Mutating a minibinder against a RES domain protein

The target is a RES domain-containing protein from Cyclobacteriaceae.

Target sequence: MQVFRLTKSTYANDLSGVGAAIAGGRWNKKGRAVVYTSENTALALLEIVVHLPPMLQPDLRLLTLEIPEEKIQILKKEQLPDNWYQYPSPRSLKALAEPYYQNLDILGIKVSSSIVHDQYSLVLNPLSTYFKEVKIIDQSPFIFDPRLYRSI

Starting binder, 65 residues: SEDRELLLADKFGNSIAELDKYDFGDPNSEAGRLHTVLVDAYQAGDREAYRRSLQAVMDWYERNQ

Here is the predicted structure of the unmutated complex.
Amino acid sequence: MQVFRLTKSTYANDLSGVGAAIAGGRWNKKGRAVVYTSENTALALLEIVVHLPPMLQPDLRLLTLEIPEEKIQILKKEQLPDNWYQYPSPRSLKALAEPYYQNLDILGIKVSSSIVHDQYSLVLNPLSTYFKEVKIIDQSPFIFDPRLYRSI
Amino acid sequence: SEDRELLLADKFGNSIAELDKYDFGDPNSEAGRLHTVLVDAYQAGDREAYRRSLQAVMDWYERNQ
Repeated sequence: MQVFRLTKSTYANDLSGVGAAIAGGRWNKKGRAVVYTSENTALALLEIVVHLPPMLQPDLRLLTLEIPEEKIQILKKEQLPDNWYQYPSPRSLKALAEPYYQNLDILGIKVSSSIVHDQYSLVLNPLSTYFKEVKIIDQSPFIFDPRLYRSI
Repeated sequence: SEDRELLLADKFGNSIAELDKYDFGDPNSEAGRLHTVLVDAYQAGDREAYRRSLQAVMDWYERNQ
């Protein structure tokens, strides 16, 4: 299956997951390296835009990745706490996800997006035995529409 | 900094902001040299070098808070 990741051009070839390890994320503890991807380009854009300062125009690259979908574990909404979608994210999401990353026979997890609840993010584990099957099949410059930078 | 910690509690954009703040993209900086070693270990498929270099990055980050 194809998944999408927007990142700064400086880090376009970096699938180590170090940024997520440093910052932590909704589905990873600090120290856990993962690679966040989205099931479509529009969702990837929304995930970046909600965290960008309004005055920045980053030099973004759109990565298209090919991944083995059969090696992804689905976390259903019924497994999540009722407040799973809140911002800031409940810390229990990181604890819920961690055992999946400890299983190296799983490439990653498929989780609901807190921005668009019926769409999905795929969180990939660089230590998985199947991570070698993750391929960057396209890289392209991504140009923001200037209206995305308006002050709110 | 509270608003910044809230932004860091969530995904993709937080990761980019932290990497840039500490110059991980500059190969001539200490952080950038550690990052280069990590990326090289990842690309080589060397899991032990990857784990060691990831820990070195995390240790450096913690010291420079």

Every structure and outcome here is a computer prediction, untested by experiment.

1. Is the binder likely to gain or lose affinity with Leu6 to Arg, Tyr50 to Phe and Leu54 to Phe? Leu6's backbone hydrogen-bonds to target Tyr87. In helix 4, Tyr50 hydrogen-bonds to the target's Ser16 backbone, and Leu54 rests on target Ala33. Result: likely to lose affinity, so the starting design remains the incumbent. The binder shifts, Arg6 finds no lasting partner, and Phe54 spreads over target Val18, Ala21, Gly31 and Ala33. Phe50 lacks the hydroxyl for the Ser16 bond, one plausible cost.

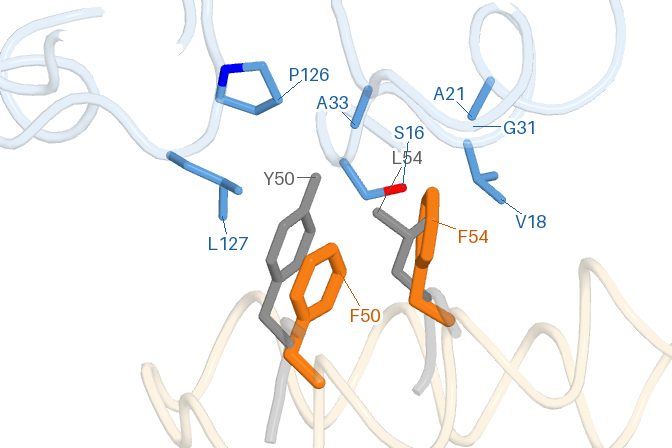
Leu54 to Phe and Tyr50 to Phe, with old side chains gray, new ones orange, and target residues including Ser16, Val18 and Ala33 blue. The close-ups each come from a single predicted structure, whose polar contacts are dashed; the text counts only contacts that most of the models share.

2. How do Leu6 to Glu and Tyr42 to Leu affect recognition of the target? Leu6 has its backbone bond to target Tyr87, while Tyr42, in helix 3, lies against target Leu15, Ser16 and Phe131. Result: predicted recognition improves greatly, and this mutant becomes the incumbent. Glu6 holds no stable contact, Leu42 keeps the tyrosine's partners, and binder Leu54 now reaches target Val18. Leucine may suit this largely greasy patch better, but the contacts hardly explain so large a gain.

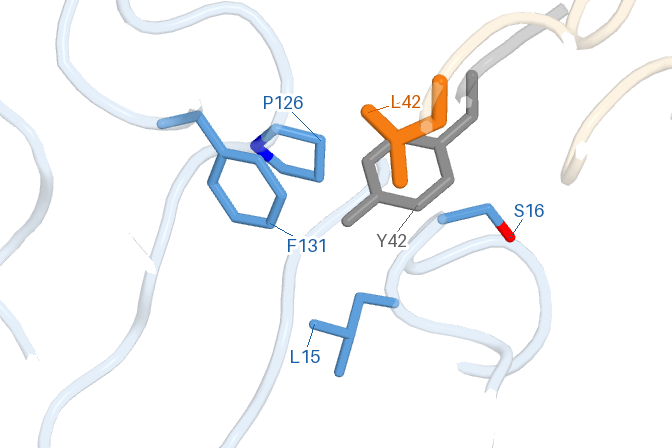
Tyr42 to Leu beside target Leu15, Ser16, Pro126 and Phe131.

3. Would you keep Asp10 to Glu with Val39 to Arg? Asp10, in helix 1, forms a salt bridge with target Arg26 and touches target Tyr87. Val39 leans on target Asp14. Result: either way, predicted binding hardly moves, and the incumbent stays. Glu10 trades the bridge for a hydrogen bond to target Ser89, perhaps an even exchange. Arg39 touches Asp14 without forming the salt bridge their charges might suggest.

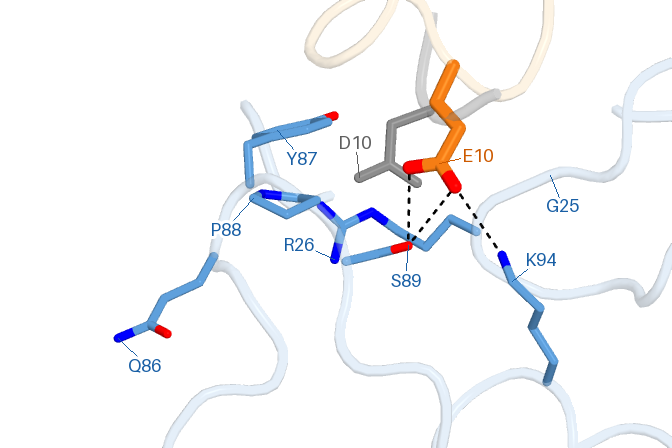
Asp10 to Glu near target Arg26, Tyr87 and Ser89.

4. What do Glu6 to Leu and Gln43 to Arg do to binding? Glu6 has no regular partner, and Gln43 only grazes target Asn13. Result: neutral, by prediction, so neither is adopted. The replacements are just as uninvolved, and binder Asp10 loses its salt bridge. Since restoring Leu6 costs nothing evident, the earlier gain probably owes more to Leu42.

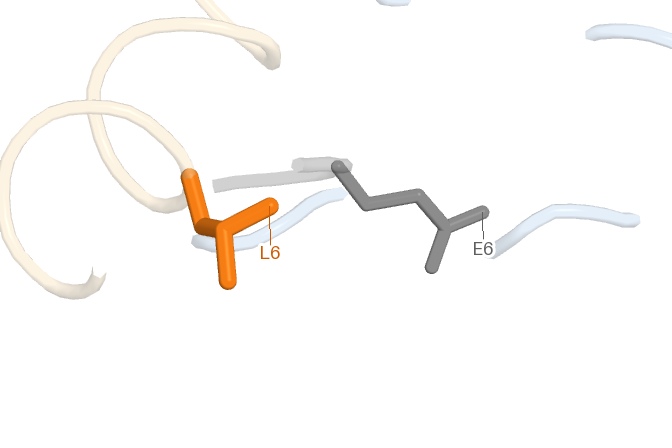
Glu6 to Leu, with the old binder overlaid on the new pose and no target residue near enough to draw.

5. Should affinity rise or fall with Ala9 to Ser, Ile16 to Met and Leu19 to Ile? Ala9 makes no consistent contact. In helix 2, Ile16 meets target Lys8, and Leu19 sits against target Tyr11 and Gly19. Result: predicted affinity falls, and the mutant is discarded. Ser9 brushes target Ala23 and Gly24, Met16 adds target Thr7 and Leu60, and Ile19 keeps leucine's partners. The contacts don't explain the loss, though isoleucine's branching near the backbone may fit this helix less well.

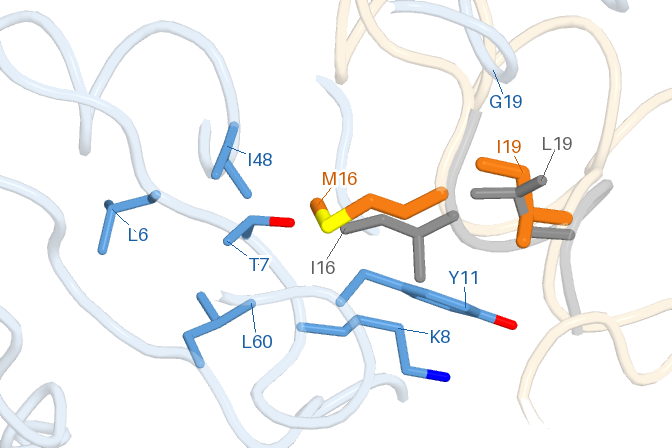
Ile16 to Met and Leu19 to Ile among target Thr7, Lys8, Tyr11, Gly19 and Leu60.

6. What happens to recognition with Glu6 to Gln, Asp10 to Leu and Arg47 to Ala? Glu6 is unengaged, Asp10 pairs with target Arg26, and Arg47, in helix 4, lies along target Leu127. Result: modelled recognition looks essentially the same, and the incumbent stands. Gln6 and Ala47 hold no contacts, and Leu10 merely skims target Tyr87. Both the salt bridge and the Arg47 side chain appear dispensable.

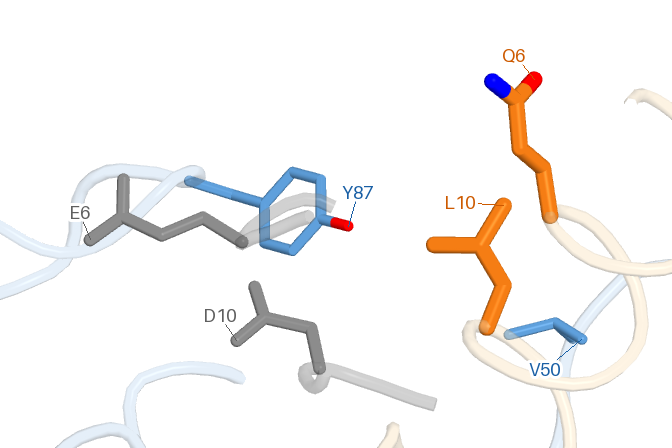
Asp10 to Leu and Glu6 to Gln near target Val50 and Tyr87, with the old binder overlaid on the new pose.

7. Keep or drop Phe12 to Tyr, Glu18 to Gln and Gly25 to Ala? Phe12 nestles against target Tyr36, Glu47 and Ile48, and Glu18 touches target Ile22. The backbone of Gly25, in a loop, hydrogen-bonds to target Tyr11. Result: drop them, as predicted binding suffers. Tyr12 retains only Ile48, Gln18 stays on Ile22, and Ala25 touches Tyr11 without the bond. The added hydroxyl may fit poorly, or the loop may need glycine's flexibility.

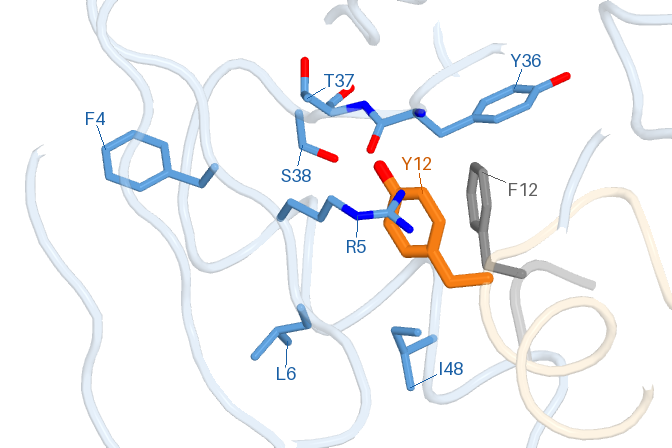
Phe12 to Tyr near target Arg5, Leu6, Tyr36 and Ile48.

8. What is the effect of Glu6 to Thr and Leu19 to Ile? Glu6 has no settled partner, while Leu19 covers target Tyr11 and Gly19. Result: negative for predicted binding, so the incumbent is retained. Neither new residue holds a contact. Binder Ser15 loses its hydrogen bond to target Gly19, and binder Asp10 its salt bridge. Position 6 has been forgiving and Ile19 also appeared in mutant 5, making isoleucine the likelier cause.

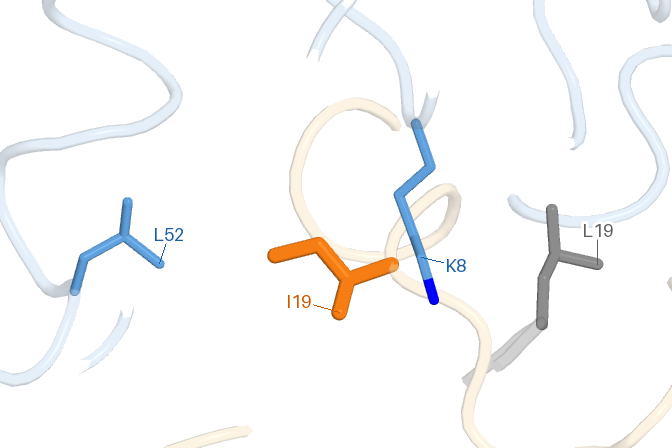
Leu19 to Ile with target Lys8 and Leu52, the old binder overlaid on the new pose.

9. Is affinity likely to go up or down with Phe12 to His, Asp23 to Lys and Leu54 to Phe? Phe12 contacts target Tyr36, Glu47 and Ile48, Asp23 is a loop residue without a partner, and Leu54 touches target Val18 and Ala33. Result: likely up, and this mutant is the new incumbent. His12 keeps Ile48 and hydrogen-bonds to the target's Thr7 and Leu6 backbone. Phe54 adds target Ala21, while Lys23 stays free. A polar ring beside the target's strand and fuller hydrophobic packing could both help, but their effects can't be separated.

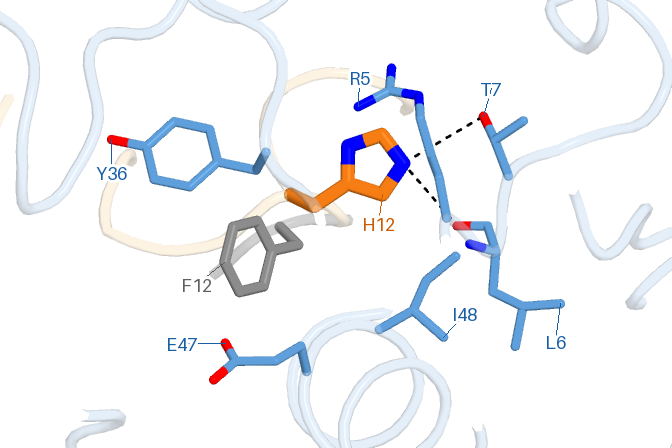
Phe12 to His beside target Leu6, Thr7 and Ile48.

10. How well is the target recognised after His12 to Glu and Leu19 to His? His12 bonds to target Leu6 and Thr7, and Leu19 lies on target Tyr11 and Gly19. Result: predicted recognition suffers, and both are set aside. Glu12 bridges to target Arg26 but sits near the like charge of target Glu47. His19 hydrogen-bonds to target Tyr11 and Asp14 but leaves Gly19. Charge repulsion or the loss of leucine's fit may outweigh the new bonds.

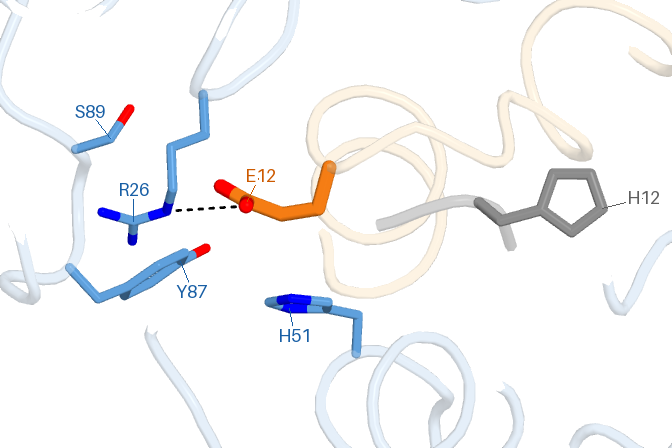
His12 to Glu near target Arg26, His51, Tyr87 and Ser89, with the old binder overlaid on the new pose.

11. Are Ile16 to Leu, Leu19 to Gln and Asp20 to Val worth keeping? Ile16 touches target Lys8, and Leu19 target Tyr11 and Gly19. Asp20 forms a salt bridge with that lysine and hydrogen-bonds to that tyrosine. Result: drop them, since modelled binding weakens. The binder repositions, Leu16 and Gln19 disengage, and Val20 meets target Ile22 instead. Valine can neither pair with a charge nor hydrogen-bond through its side chain, so helix 2 probably loses an anchor along with its hydrophobic fit.

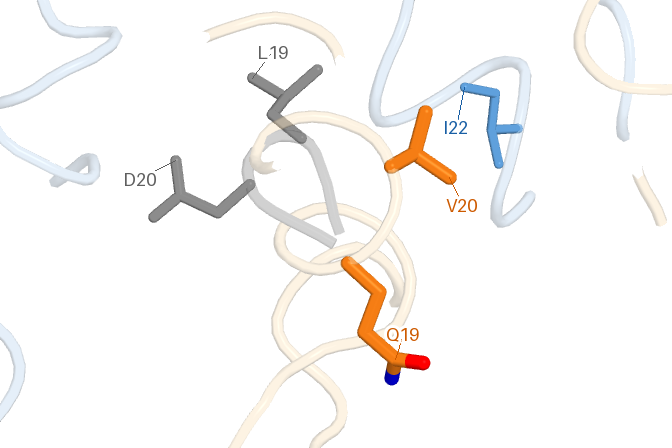
Asp20 to Val and Leu19 to Gln with target Ile22, the old binder overlaid on the new pose.

12. How would you sum up the effect of Leu7 to Ala and Asp10 to Glu? Leu7 rests on target Pro88, and Asp10 bonds to target Arg26 and Ser89. Result: predicted to be neutral, leaving the incumbent in place. Ala7 touches target Tyr87, and Glu10 keeps both bonds while adding one to the Ser89 backbone. This target loop seems to accommodate either acid.

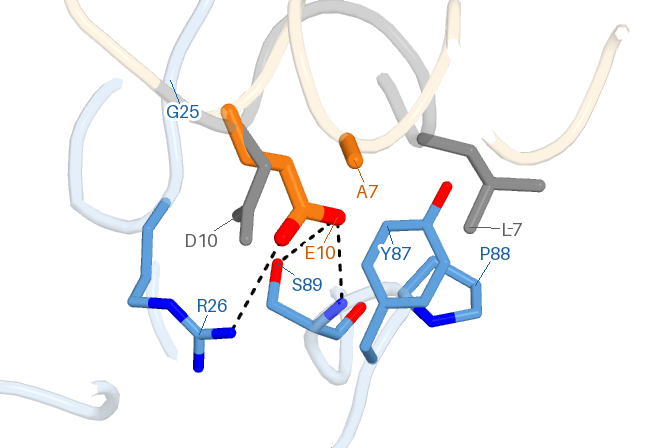
Asp10 to Glu and Leu7 to Ala beside target Arg26, Tyr87, Pro88 and Ser89.

13. Would you expect more or less affinity from Ser15 to Asn, Gly25 to Ala and Tyr61 to Glu? Ser15 sits against target Gly19 and hydrogen-bonds to its backbone. Gly25 bonds to target Tyr11, and Tyr61 covers target Ile22. Result: far less predicted affinity, so the mutant is rejected. The binder moves, Asn15 only grazes target Arg5, Leu6 and Ile48, and Ala25 scarcely reaches Tyr11. Glu61 puts a charge against hydrophobic Ile22. Asparagine may be too large for serine's close approach, though any of these mutations could contribute.

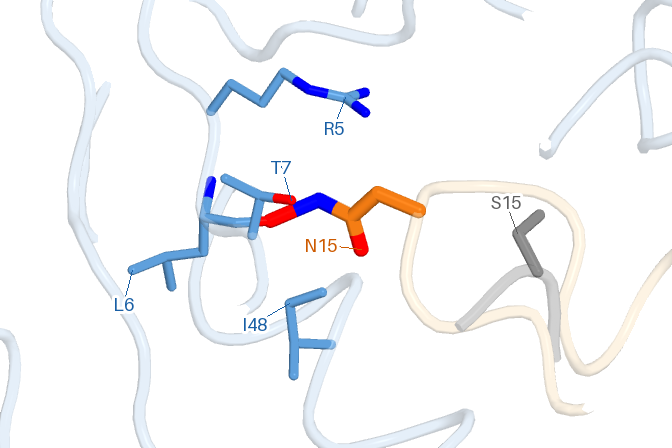
Ser15 to Asn near target Arg5, Leu6, Thr7 and Ile48, with the old binder overlaid on the new pose.

14. Does recognition change with Lys11 to Phe, His12 to Leu and Leu42 to Ala? Lys11 touches target His51, His12 bonds to target Leu6 and Thr7, and Leu42 meets target Leu15, Ser16 and Phe131. Result: predicted recognition is much the same, and the incumbent continues. Phe11 adds target Glu47 and Ile48, while Leu12 keeps only Thr7 and Ala42 only Ser16. The new aromatic packing may offset those losses, or the lost contacts may matter little.

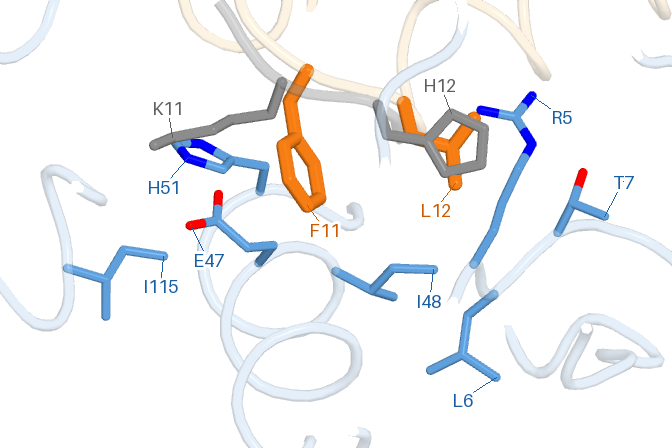
Lys11 to Phe and His12 to Leu among target Thr7, Glu47, Ile48 and His51.

15. Would you take or leave Glu6 to Tyr, Arg47 to His and Arg51 to Leu? In this incumbent, Glu6 forms a salt bridge with target Arg91. Arg47 hydrogen-bonds to the target's Leu127 backbone, and Arg51 lies against the same leucine. Result: either way, computed binding doesn't shift, and none is carried forward. Tyr6 makes a backbone bond to target Tyr87, His47 just brushes Leu127, and Leu51 keeps its contact. These charges seem to contribute little.

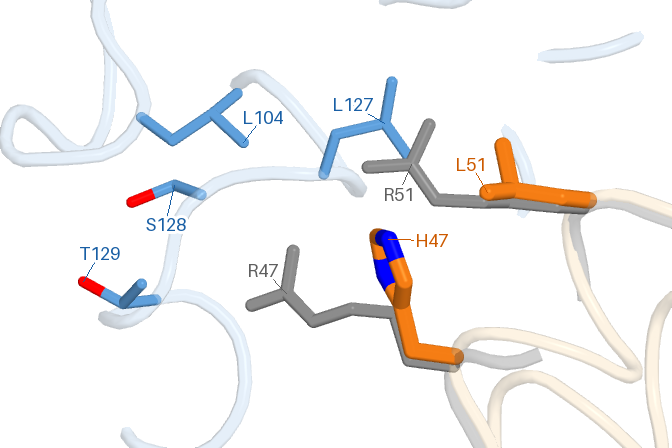
Arg47 to His and Arg51 to Leu near target Leu104, Leu127 and Thr129.

16. What is the net effect of Glu6 to Lys, Leu42 to Phe and Arg47 to Phe? Glu6 pairs with target Arg91, Leu42 contacts target Leu15, Ser16 and Phe131, and Arg47 bonds to target Leu127. Result: neutral in the prediction, so the incumbent holds. Lys6 has no partner, Phe42 adds target Pro126, and Phe47 skims Pro126 and Leu127. Position 42 evidently has room for a ring, so size alone is unlikely to explain why replacing tyrosine seemed to help.

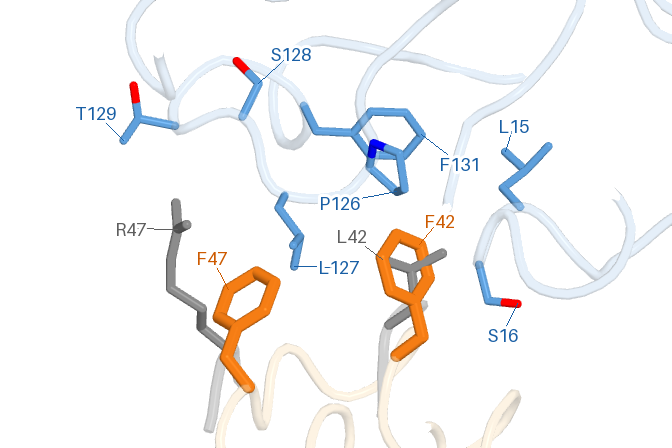
Leu42 to Phe and Arg47 to Phe beside target Leu15, Pro126, Leu127 and Phe131.

17. Is affinity likely to be gained or lost with His12 to Pro and Glu18 to Leu? His12 bonds to target Leu6 and Thr7, and Glu18 lies over target Ile22 and Ala23. Result: likely neither, and the incumbent is unchanged. Pro12 gives up those bonds and touches target His51, while Leu18 keeps glutamate's partners. Proline is often tolerated at the start of a helix, which may be why it fits here.

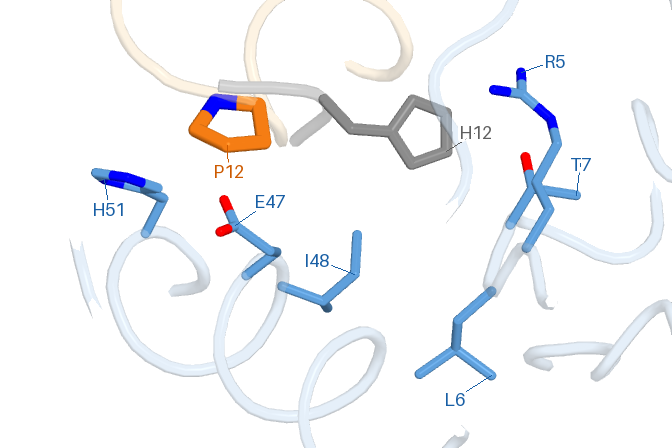
His12 to Pro near target Leu6, Thr7, Ile48 and His51.

18. What do Asp10 to Glu and His12 to Pro mean for recognition? Asp10 bonds to target Arg26 and Ser89, and His12 to target Leu6 and Thr7. Result: predicted recognition looks about the same, and the incumbent stays. Glu10 holds the Ser89 backbone without the salt bridge, and Pro12 again meets target His51. Histidine's hydrogen bonds appear optional, hinting that Phe54 or Lys23 had a share in mutant 9's gain.

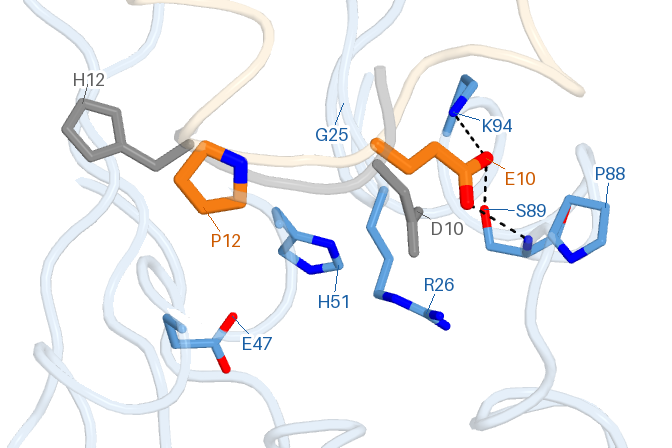
Asp10 to Glu and His12 to Pro near target Arg26, His51 and Ser89.

The best design overall is mutant 9, which carries Leu6 to Glu, Phe12 to His, Asp23 to Lys, Tyr42 to Leu and Leu54 to Phe. It is predicted to bind far better than the starting binder, with a confidently modelled interface.

Final binder: SEDREELLADKHGNSIAELDKYKFGDPNSEAGRLHTVLVDALQAGDREAYRRSFQAVMDWYERNQ

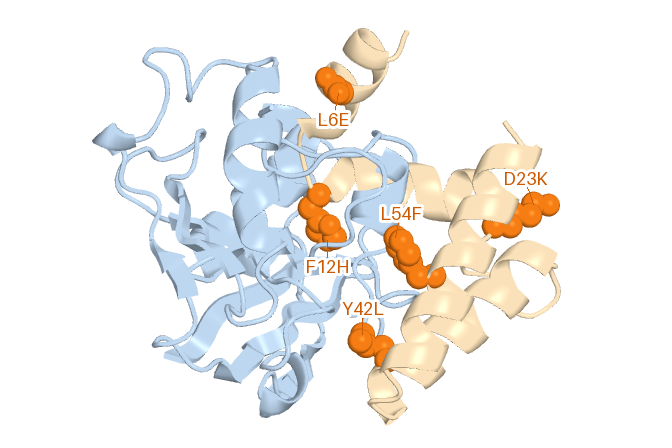
The final complex, with the target pale blue, the binder pale orange and side chains that differ from the start as orange spheres.

What does this target want? The predictions favor a close fit by the binder's helix 2: small, polar Ser15 against target Gly19, Leu19 on target Tyr11, and acidic Asp20 holding target Lys8 and Tyr11. They also favor keeping the binder's Gly25 and its Tyr50 hydroxyl, with Phe54 and Tyr61 covering the target's hydrophobic Val18, Ala21 and Ile22. Binder position 42 does well with a nonpolar side chain such as leucine. These preferences are inferred from mutations made in groups.

Binder positions 6, 10 and 47 accept varied chemistry, and position 12 takes His, Leu or Pro. The predictions argue against replacing binder Leu19, even with isoleucine, since every mutant that does so fares worse. More tentatively, they disfavor Tyr or Glu at binder position 12, Asn at 15, Val at 20, Ala at 25 and Glu at 61.